Designing a nanobody against a phage tail assembly protein

A glutamine in one of the target's helices sits at the centre of this binding site, where several side chains and a stretch of the nanobody's backbone meet it. The target is a phage tail assembly protein from Acetobacteraceae, or possibly one domain of it. All structures and binding outcomes here are computed estimates, and none has been measured.

Target sequence: MSLDHPPHDHTPGNAMPPWLEVNPDHSITVRLSRPYILPDTTERSTVTLREPTVADQKAFMPSGPGANARQTAEAEARFLAALADGITPSFMDGLALRDYQRLQVAFGFFLD

Starting nanobody: QVQLVESGGGLVQAGGSLRLSCAASGRSFSLYSMGWFRQAQGKEREFVATISSNGSLTYYTNSVKGRFTISRDDATNTVYLQMNSLKPEDTAIYYCAAYYLLSLLNADSEELYRYWGQGTQVTVSS

Here is the predicted structure of the unmutated complex.
């Protein structure tokens, strides 16, 4: 249900989402909208992203302006998976779009 | 931090053209994917267009495809929205917005965008 917002700066990234926690070591924990079952039958309901370094950015930057939409989406998913402990590209591909969006939003808080 | 300032809005006759600019200041413009959103009076803000950080991918809402073109110039840290064949229903405040990641997945969701401009008014008269 939509509530009245003040006529405002519509700056959606200013508020910390309730599903996001910045940890003391500067990693960010994201609560997923539902649990996911891994191949080893364990259940995962959170993803923690470590703070990316310049080396991480260099390693995962897509090459050149010729990358297509699929290649770019795959590179981004690999980048986010590399920041996450115990997360594979296959896990990323299995996320609901709303949960992948949570990871994308969380990444933006590293750049504050 | 990135600061975004839109310009180029105004009054234009239906069928006319207008070019919006969004000047970005701050570090690392080339790392941001950039989008345009618009909000008509009394309506929710809606997605218009996004261009990826490397400029190679664009995505448009259906109602503007073929009429609007988003582009970027990393030398001047500026994003443009060329609006042709304007209609009265294009009347809105247009906002420039930015997010850091590379792909256009979820690029039509305003929750993805970390930085926003203050908006520029476009009015299309019949």
């Amino acid at each position: 249900m939509s509530l009245d917002h003040p006529p405002h700066d519509h700056t959606p990234g200013n508020a910390m989402p309730p599903w996001l926690e910045v940890n003391p070591d500067h990693s960010i924990t994201v609560r997923l909208s539902r649990p996911y079952i891994l191949p080893d039958t364990t259940e995962r309901s959170t993803v923690t992203l470590r703070e990316p370094t310049v080396a991480d950015q260099k390693a995962f930057m897509p090459s050149g302006p010729g990358a297509n939409a699929r290649q770019t989406a795959e590179a981004e998913a690999r980048f986010l998976a590399a920041l996450a402990d115990g997360i594979t590209p296959s896990f990323m591909d299995g996320l609901a779009l709303r949960d992948y969006q949570r990871l994308q939003v969380a990444f933006g808080f590293f750049l504050d | 931090q990135v600061q975004l300032v839109e310009s180029g809005g105004g009054l234009v006759q239906a069928g006319g053209s207008l070019r919006l600019s969004c000047a970005a200041s701050g570090r690392s413009f080339s790392l941001y994917s950039m989008g345009w959103f618009r909000q008509a009076q009394g309506k929710e803000r809606e997605f218009v267009a996004t261009i990826s950080s490397n400029g190679s991918l664009t995505y448009y809402t259906n109602s503007v495809k073929g009429r609007f073109t988003i582009s970027r110039d990393d030398a001047t840290n500026t994003v443009y929205l060329q609006m042709n064949s304007l209609k009265p229903e294009d009347t809105a405040i247009y906002y420039c917005a930015a997010y850091y990641l590379l792909s256009l997945l979820n690029a039509d969701s305003e929750e993805l965008y970390r930085y926003w401009g203050q908006g520029t008014q476009v009015t299309v008269s019949s």

Numbering runs sequentially along each chain, without an antibody scheme. The central glutamine is target Gln104, and the nanobody meets it and the surrounding helices mainly through CDR3. Mutations are always in the binder. Each trial is compared with the baseline, the best design so far, which is at first the starting nanobody.

Trial 1. L101G/L105F/L112F/Y113F alters CDR3. Binder Leu101 packs against target Glu76, Gln104 and Phe107, Leu105 against target Ala73 and Tyr100, and Leu112 against Gln104, while Tyr113 only grazes target Gly13. Predicted affinity decreases sharply, and the baseline stays. No reliable pose emerges. Removing one packing side chain while enlarging others may spoil the fit, but no single mutation can be blamed.

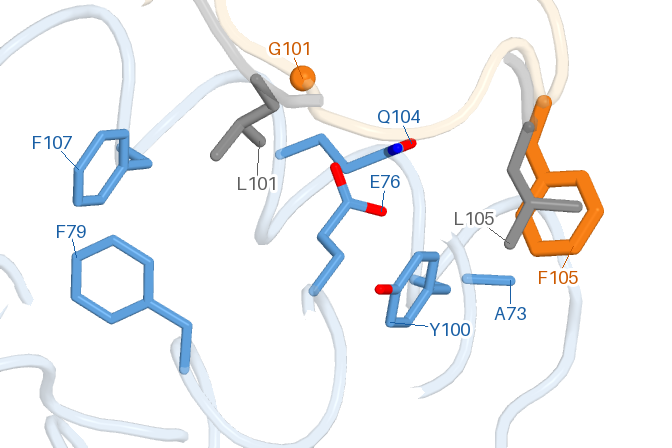
L105F and L101G near target Ala73, Glu76, Tyr100, Gln104 and Phe107, with old side chains gray, new ones orange and target residues blue. In every panel, a dashed line is a polar contact in that particular model; the text counts only contacts that most of the models share.

Trial 2. L112I replaces the CDR3 leucine resting on target Gln104 with its isomer. The mutation is predicted to be harmless, but with no gain it is not kept. Isoleucine touches both Gln101 and Gln104 of the target, and its similar size and hydrophobicity probably let it do the same job.

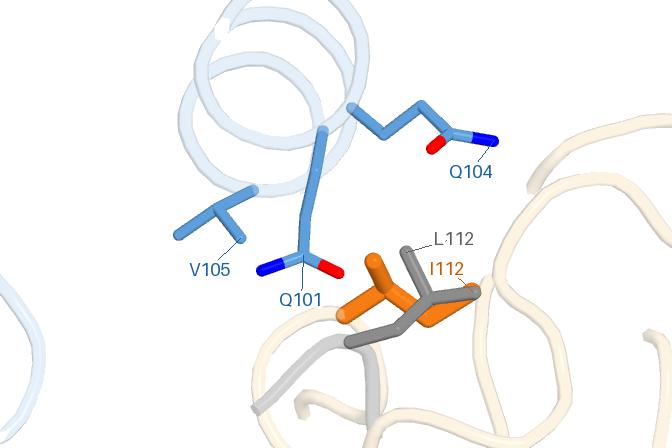
L112I beside target Gln101, Gln104 and Val105.

Trial 3. L101T puts a small polar residue in CDR3 where leucine packs against target Glu76, Gln104 and Phe107. Predicted affinity barely moves, so leucine stays. Threonine keeps the Gln104 contact and hydrogen-bonds to Glu76, while the pose shifts and binder Trp116 leaves target Thr11. The new bond may offset the lost packing.

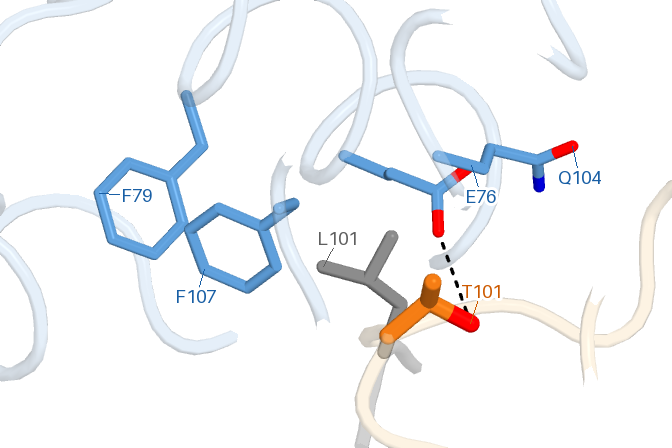
L101T among target Glu76, Phe79, Gln104 and Phe107.

Trial 4. R114Q removes a CDR3 charge. The arginine forms a salt bridge with target Asp112, hydrogen-bonds to the backbone of Gly13, and packs against Gly13 and Phe109. The swap is predicted to be harmless and leaves the baseline as it is. Glutamine retains only a hydrogen bond to Asp112, which suggests that a neutral polar partner is enough there.

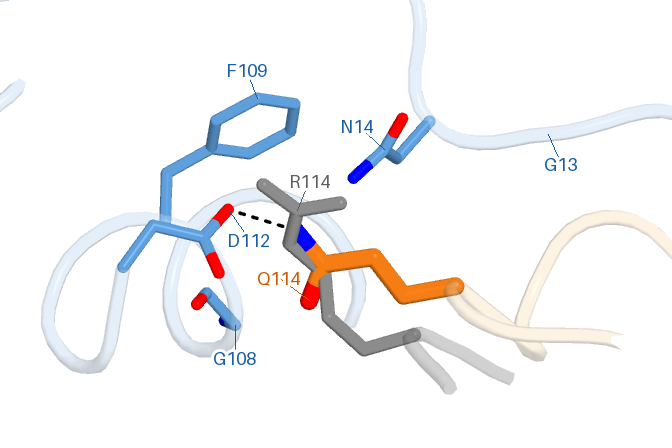
R114Q near target Gly13, Phe109 and Asp112.

Trial 5. L112Y brings an aromatic ring to the position where binder leucine lies against target Gln104. This is predicted to be very harmful and is discarded. The complex has no dependable pose, perhaps because a long, rigid ring cannot fit where leucine and isoleucine do.

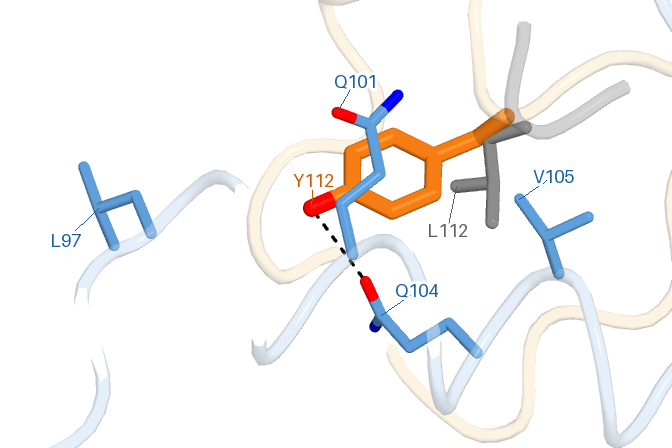
L112Y with target Leu97, Gln101, Gln104 and Val105.

Trial 6. L57N changes a CDR2 leucine that packs on target Asn68, Ala69 and Thr72, where a loop enters a helix. Predicted affinity is about the same, and the baseline holds. Asparagine loses Thr72 but hydrogen-bonds to the backbone of target Ala67 and Ala69. Exposed backbone offers polar partners, so this looks like an even trade.

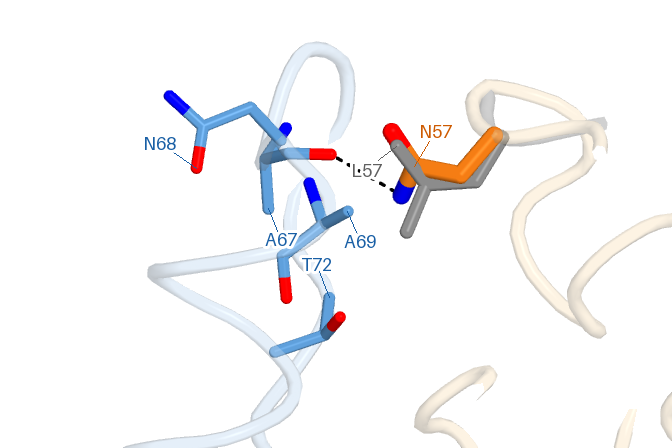
L57N next to target Ala67, Asn68, Ala69 and Thr72.

Trial 7. L112V shortens the binder side chain on target Gln104 by one carbon. The mutation is predicted to be harmless and is not carried forward. Valine packs on target Gln101 instead. Elsewhere, binder Leu105 loses target Ala73 and binder Trp116 loses target Thr11, yet a small branched side chain apparently still suffices.

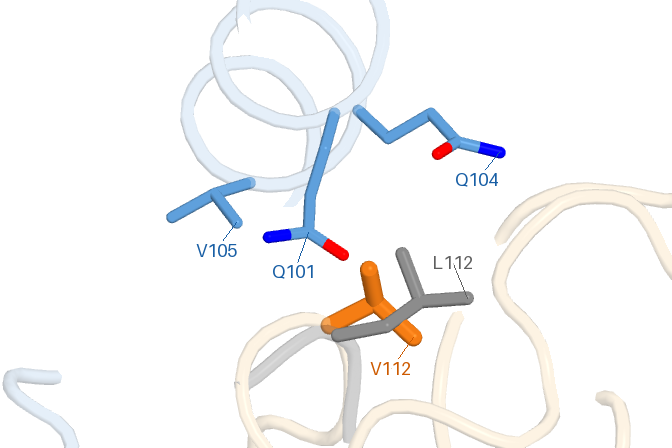
L112V facing target Gln101, Gln104 and Val105.

Trial 8. S56W/L57W/L101H/E110Q spans CDR2 and CDR3. Binder Ser56 and Glu110 only brush target Ala67 and Pro12, respectively, whereas Leu57 packs on target Asn68, Ala69 and Thr72, and Leu101 on Glu76, Gln104 and Phe107. A large decrease in predicted affinity rules the set out. No pose can be trusted. Adjacent tryptophans could crowd the target loop, though the histidine or glutamine could also be responsible.

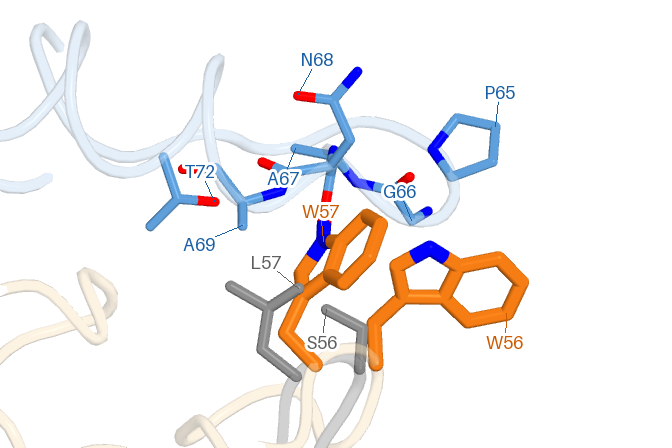
L57W and S56W along the target from Pro65 to Ala69, with Thr72.

Trial 9. L112A cuts the binder leucine on target Gln104 back to a methyl group. Predicted affinity decreases, and leucine is retained. The model finds no convincing pose. Alanine is probably too short to reach the helix, so this position seems to have a lower size limit as well as an upper one.

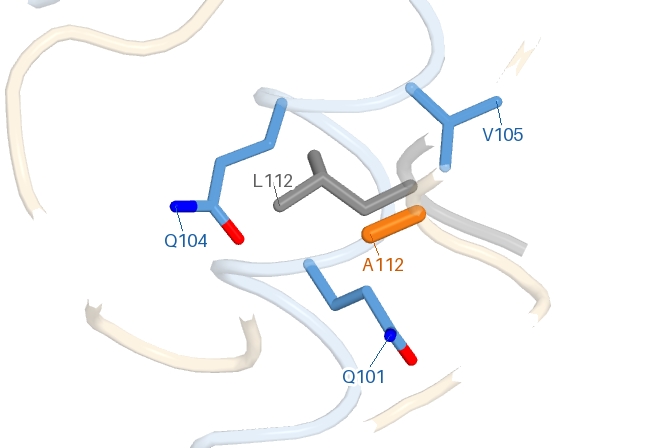
L112A opposite target Gln101, Gln104 and Val105.

Trial 10. L105Q makes a CDR3 residue polar. The leucine packs on target Ala73 and Tyr100, and its backbone hydrogen-bonds to Gln104. The change is predicted to be harmless, with no reason to adopt it. Glutamine loses Ala73 but keeps the other interactions, and binder Tyr100 gains contact with target Gly108. The backbone bond, which either residue can supply, may matter more than hydrophobicity.

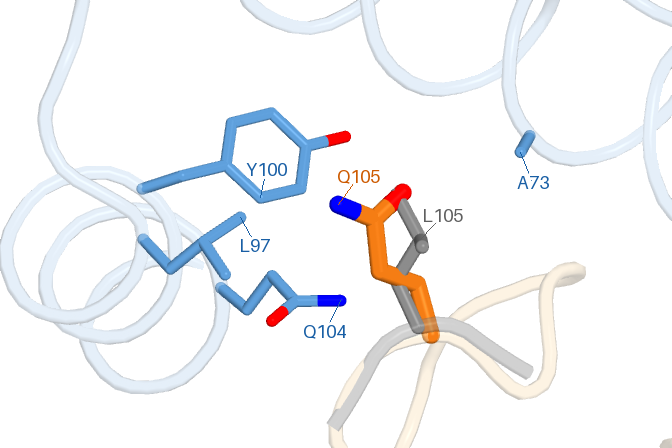
L105Q near target Ala73, Tyr100 and Gln104.

Trial 11. E111G removes a CDR3 glutamate that only skims target Pro12, Gln101 and Val105. The mutation is predicted to be helpful and enters the baseline. Glycine hardly touches the target, but binder Asn106 gains a hydrogen bond to the backbone of target Leu97. The benefit may be indirect, with a more flexible loop settling better against the helix.

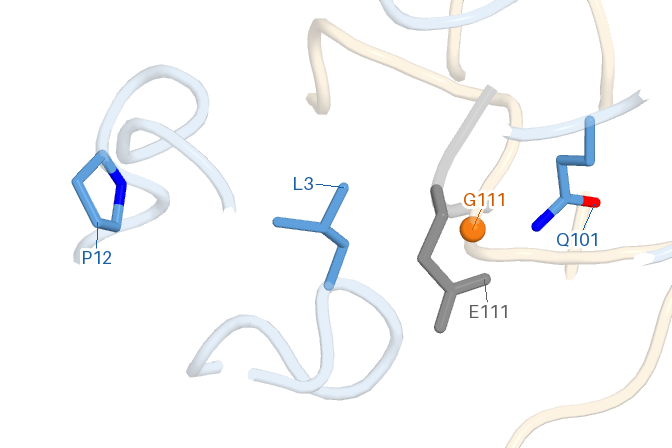
E111G with target Leu3, Pro12 and Gln101.

Trial 12. S56D adds a negative charge in CDR2, where serine barely reaches target Ala67. Predicted affinity is essentially unchanged, and serine remains. Aspartate makes only glancing contact with target Gly64 and Pro65, so it probably has little to gain or disturb.

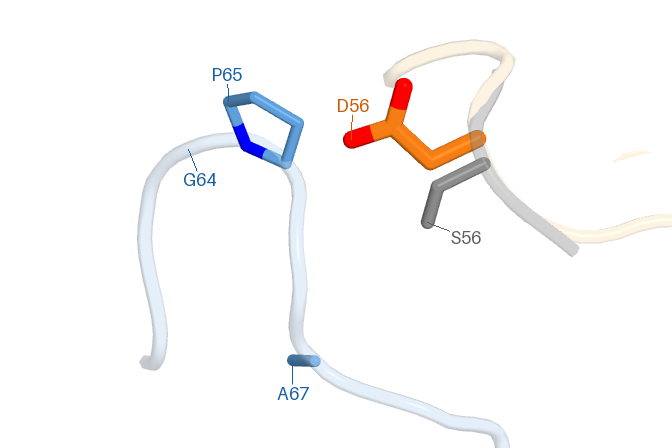
S56D beside target Gly64, Pro65 and Ala67.

Trial 13. L57N/L101Y/L102P/L112T replaces four binder leucines. On the target, Leu57 touches Asn68, Ala69 and Thr72; Leu101 touches Glu76, Phe79, Gln104 and Phe107; Leu102 touches Met61 and Pro62; and Leu112 touches Gln104. The combination is predicted to be strongly harmful and is dropped. Asparagine again bonds to the target backbone, tyrosine exchanges Phe79 for Leu80, proline moves to Thr72, and threonine hydrogen-bonds to Gln101. These plausible contacts do not explain the loss. L57N was neutral on the earlier baseline, which casts suspicion on the other mutations or their combination.

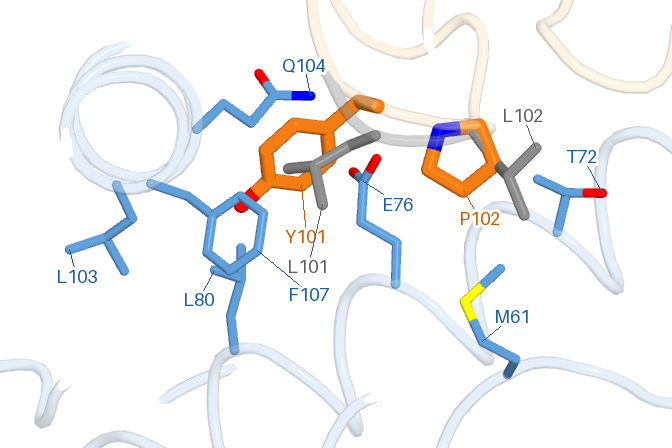
L101Y and L102P among target Met61, Thr72, Glu76, Leu80, Gln104 and Phe107.

Trial 14. L31R places a positive charge in CDR1, where leucine lightly touches target Gln57. Predicted affinity increases, and arginine joins Gly111 in the baseline. The new side chain merely grazes target Leu111, so the contacts offer no clear reason for the gain.

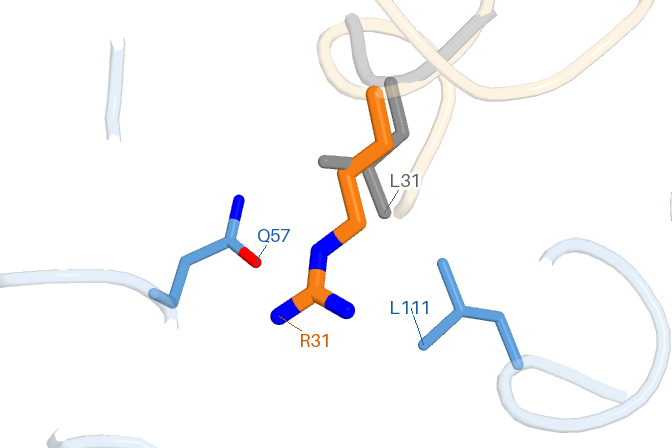
L31R near target Gln57 and Leu111.

Trial 15. L112Y is tried on the updated baseline, where the leucine packs on target Gln101 and Gln104. Once more predicted affinity decreases steeply, and the mutation is rejected. Tyrosine packs on Gln104 and hydrogen-bonds to it, but binder Ser103 loses its packing on target Thr72 and Ala73 and its side-chain bond to Glu76. The ring seems to gain a local bond at the cost of displacing another part of CDR3.

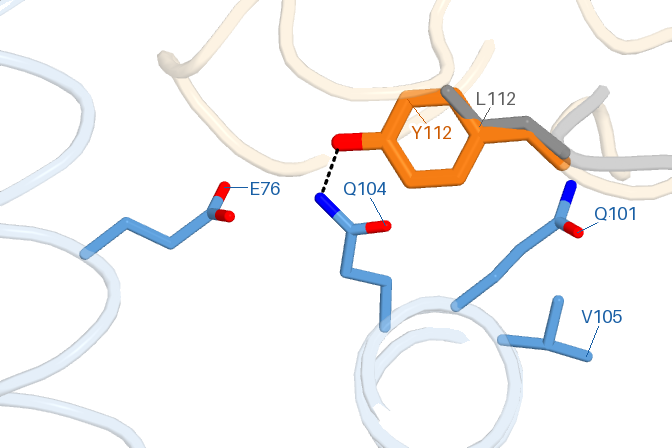
L112Y with target Glu76, Gln101, Gln104 and Val105.

Trial 16. N106D turns a CDR3 amide into a carboxylate. The asparagine packs on target Gln101 and hydrogen-bonds to Gln104 and the backbone of Leu97. Despite the similar shape, the swap is predicted to be very harmful, and asparagine stays. No credible pose results. Aspartate cannot donate a hydrogen bond to a backbone carbonyl, and partly burying its charge is probably costly.

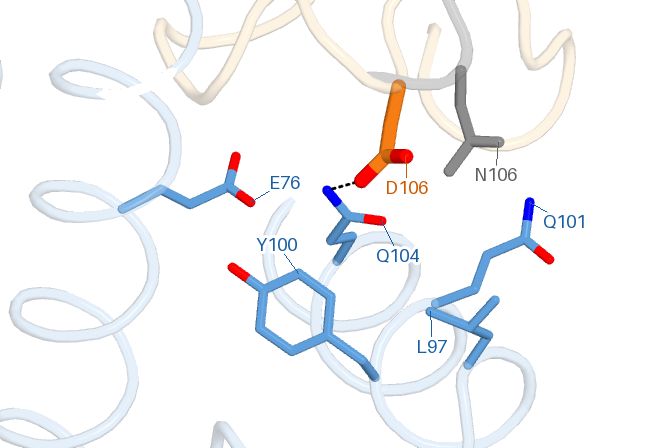
N106D near target Leu97, Tyr100, Gln101 and Gln104.

Trial 17. R114E reverses the charge of the binder arginine that packs on target Phe109 and pairs with Asp112. The decrease in predicted affinity is large, so the baseline stands. The pose becomes uncertain. Because neutral glutamine was tolerated earlier, repulsion from Asp112 is a likelier cause than loss of the salt bridge alone.

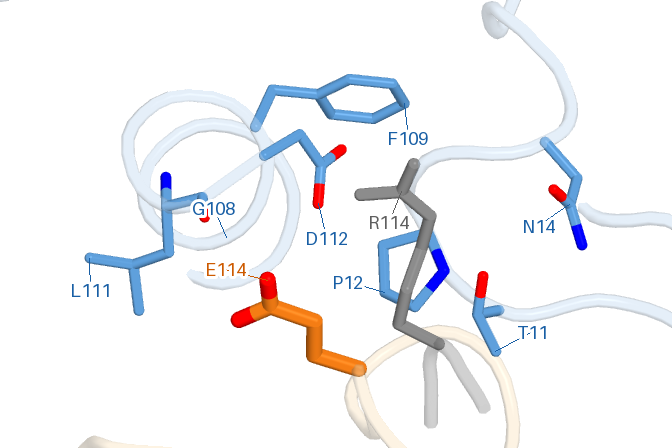
R114E beside target Phe109, Leu111 and Asp112.

Trial 18. Y32L/S56D/L102P/D108N touches all three CDRs. Binder Tyr32, Ser56 and Asp108 have no consistent target contact, and Leu102 packs on target Pro62. The set is predicted to be helpful and becomes the baseline. Proline packs on target Thr72, aspartate brushes Gly66, and the other new residues still make no lasting contact. Proline may stiffen CDR3 in a useful shape, but it also appeared in the harmful set of trial 13, and the credit cannot be divided.

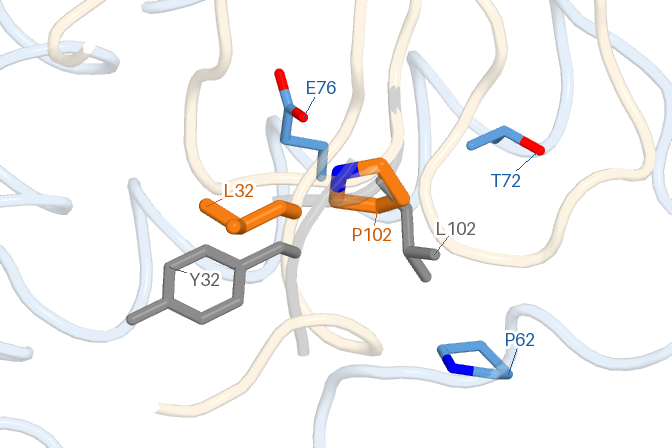
L102P and Y32L with target Pro62, Thr72 and Glu76.

Trial 19. R31L restores the original CDR1 leucine in place of an arginine that barely meets target Gln57 and Leu111. The reversal is predicted to be harmless, and arginine is kept by default. Leucine grazes the same residues. The earlier advantage of arginine thus seems to depend on the rest of the design.

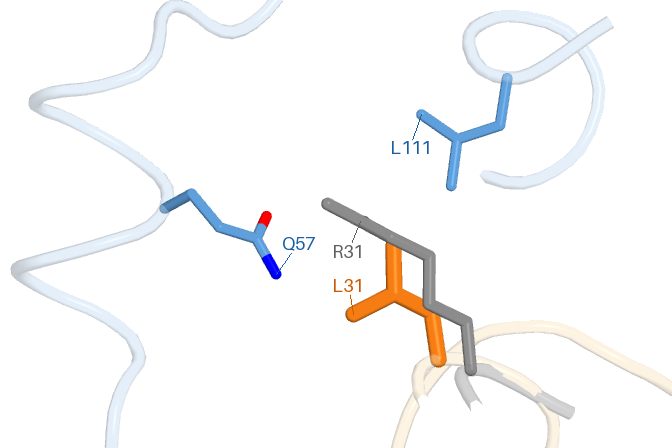
R31L next to target Gln57 and Leu111.

The best design is the baseline from trial 18, carrying L31R/Y32L/S56D/L102P/D108N/E111G. Its predicted affinity is far higher than that of the starting nanobody, and its interface is modelled with confidence.

Final nanobody: QVQLVESGGGLVQAGGSLRLSCAASGRSFSRLSMGWFRQAQGKEREFVATISSNGDLTYYTNSVKGRFTISRDDATNTVYLQMNSLKPEDTAIYYCAAYYLPSLLNANSEGLYRYWGQGTQVTVSS

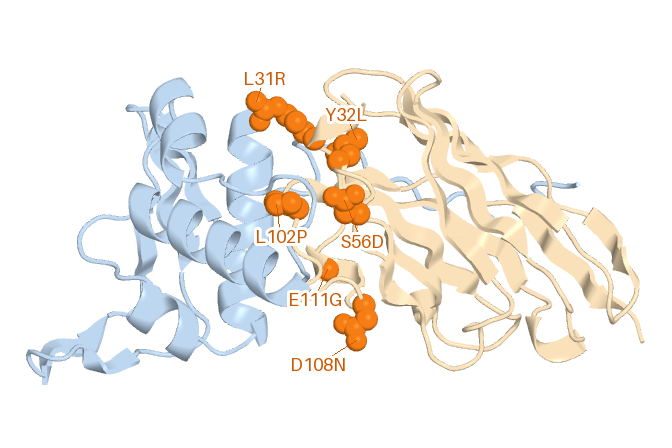
The final complex, with the target pale blue, the binder pale orange and side chains that differ from the start as orange spheres.

The predictions favor a CDR3 that lies along the target's helices and surrounds Gln104. Binder Asn106 and the backbone of Leu105 hydrogen-bond to that glutamine, while binder Ser103 bonds to target Glu76 and Ser109 to target Gln101. Around these bonds, binder Tyr100 packs on target Phe107, Gly108 and Leu111, and Leu101 reaches target Phe79, Leu80 and Phe107. At the edge, binder Arg114 and Tyr115 engage target Asp112.

The favored side chains are an amide at binder position 106, a medium aliphatic residue (leucine, isoleucine or valine) at 112, and arginine or glutamine at 114. Positions 57, 101 and 105 each accept a polar replacement for leucine when changed alone: asparagine, threonine and glutamine, respectively. Glycine is preferred to glutamate at 111, and Pro102 is supported only as part of a group. The predictions argue against a negative charge at 106 or 114, against tyrosine or alanine at 112, and against replacing several packing leucines at once.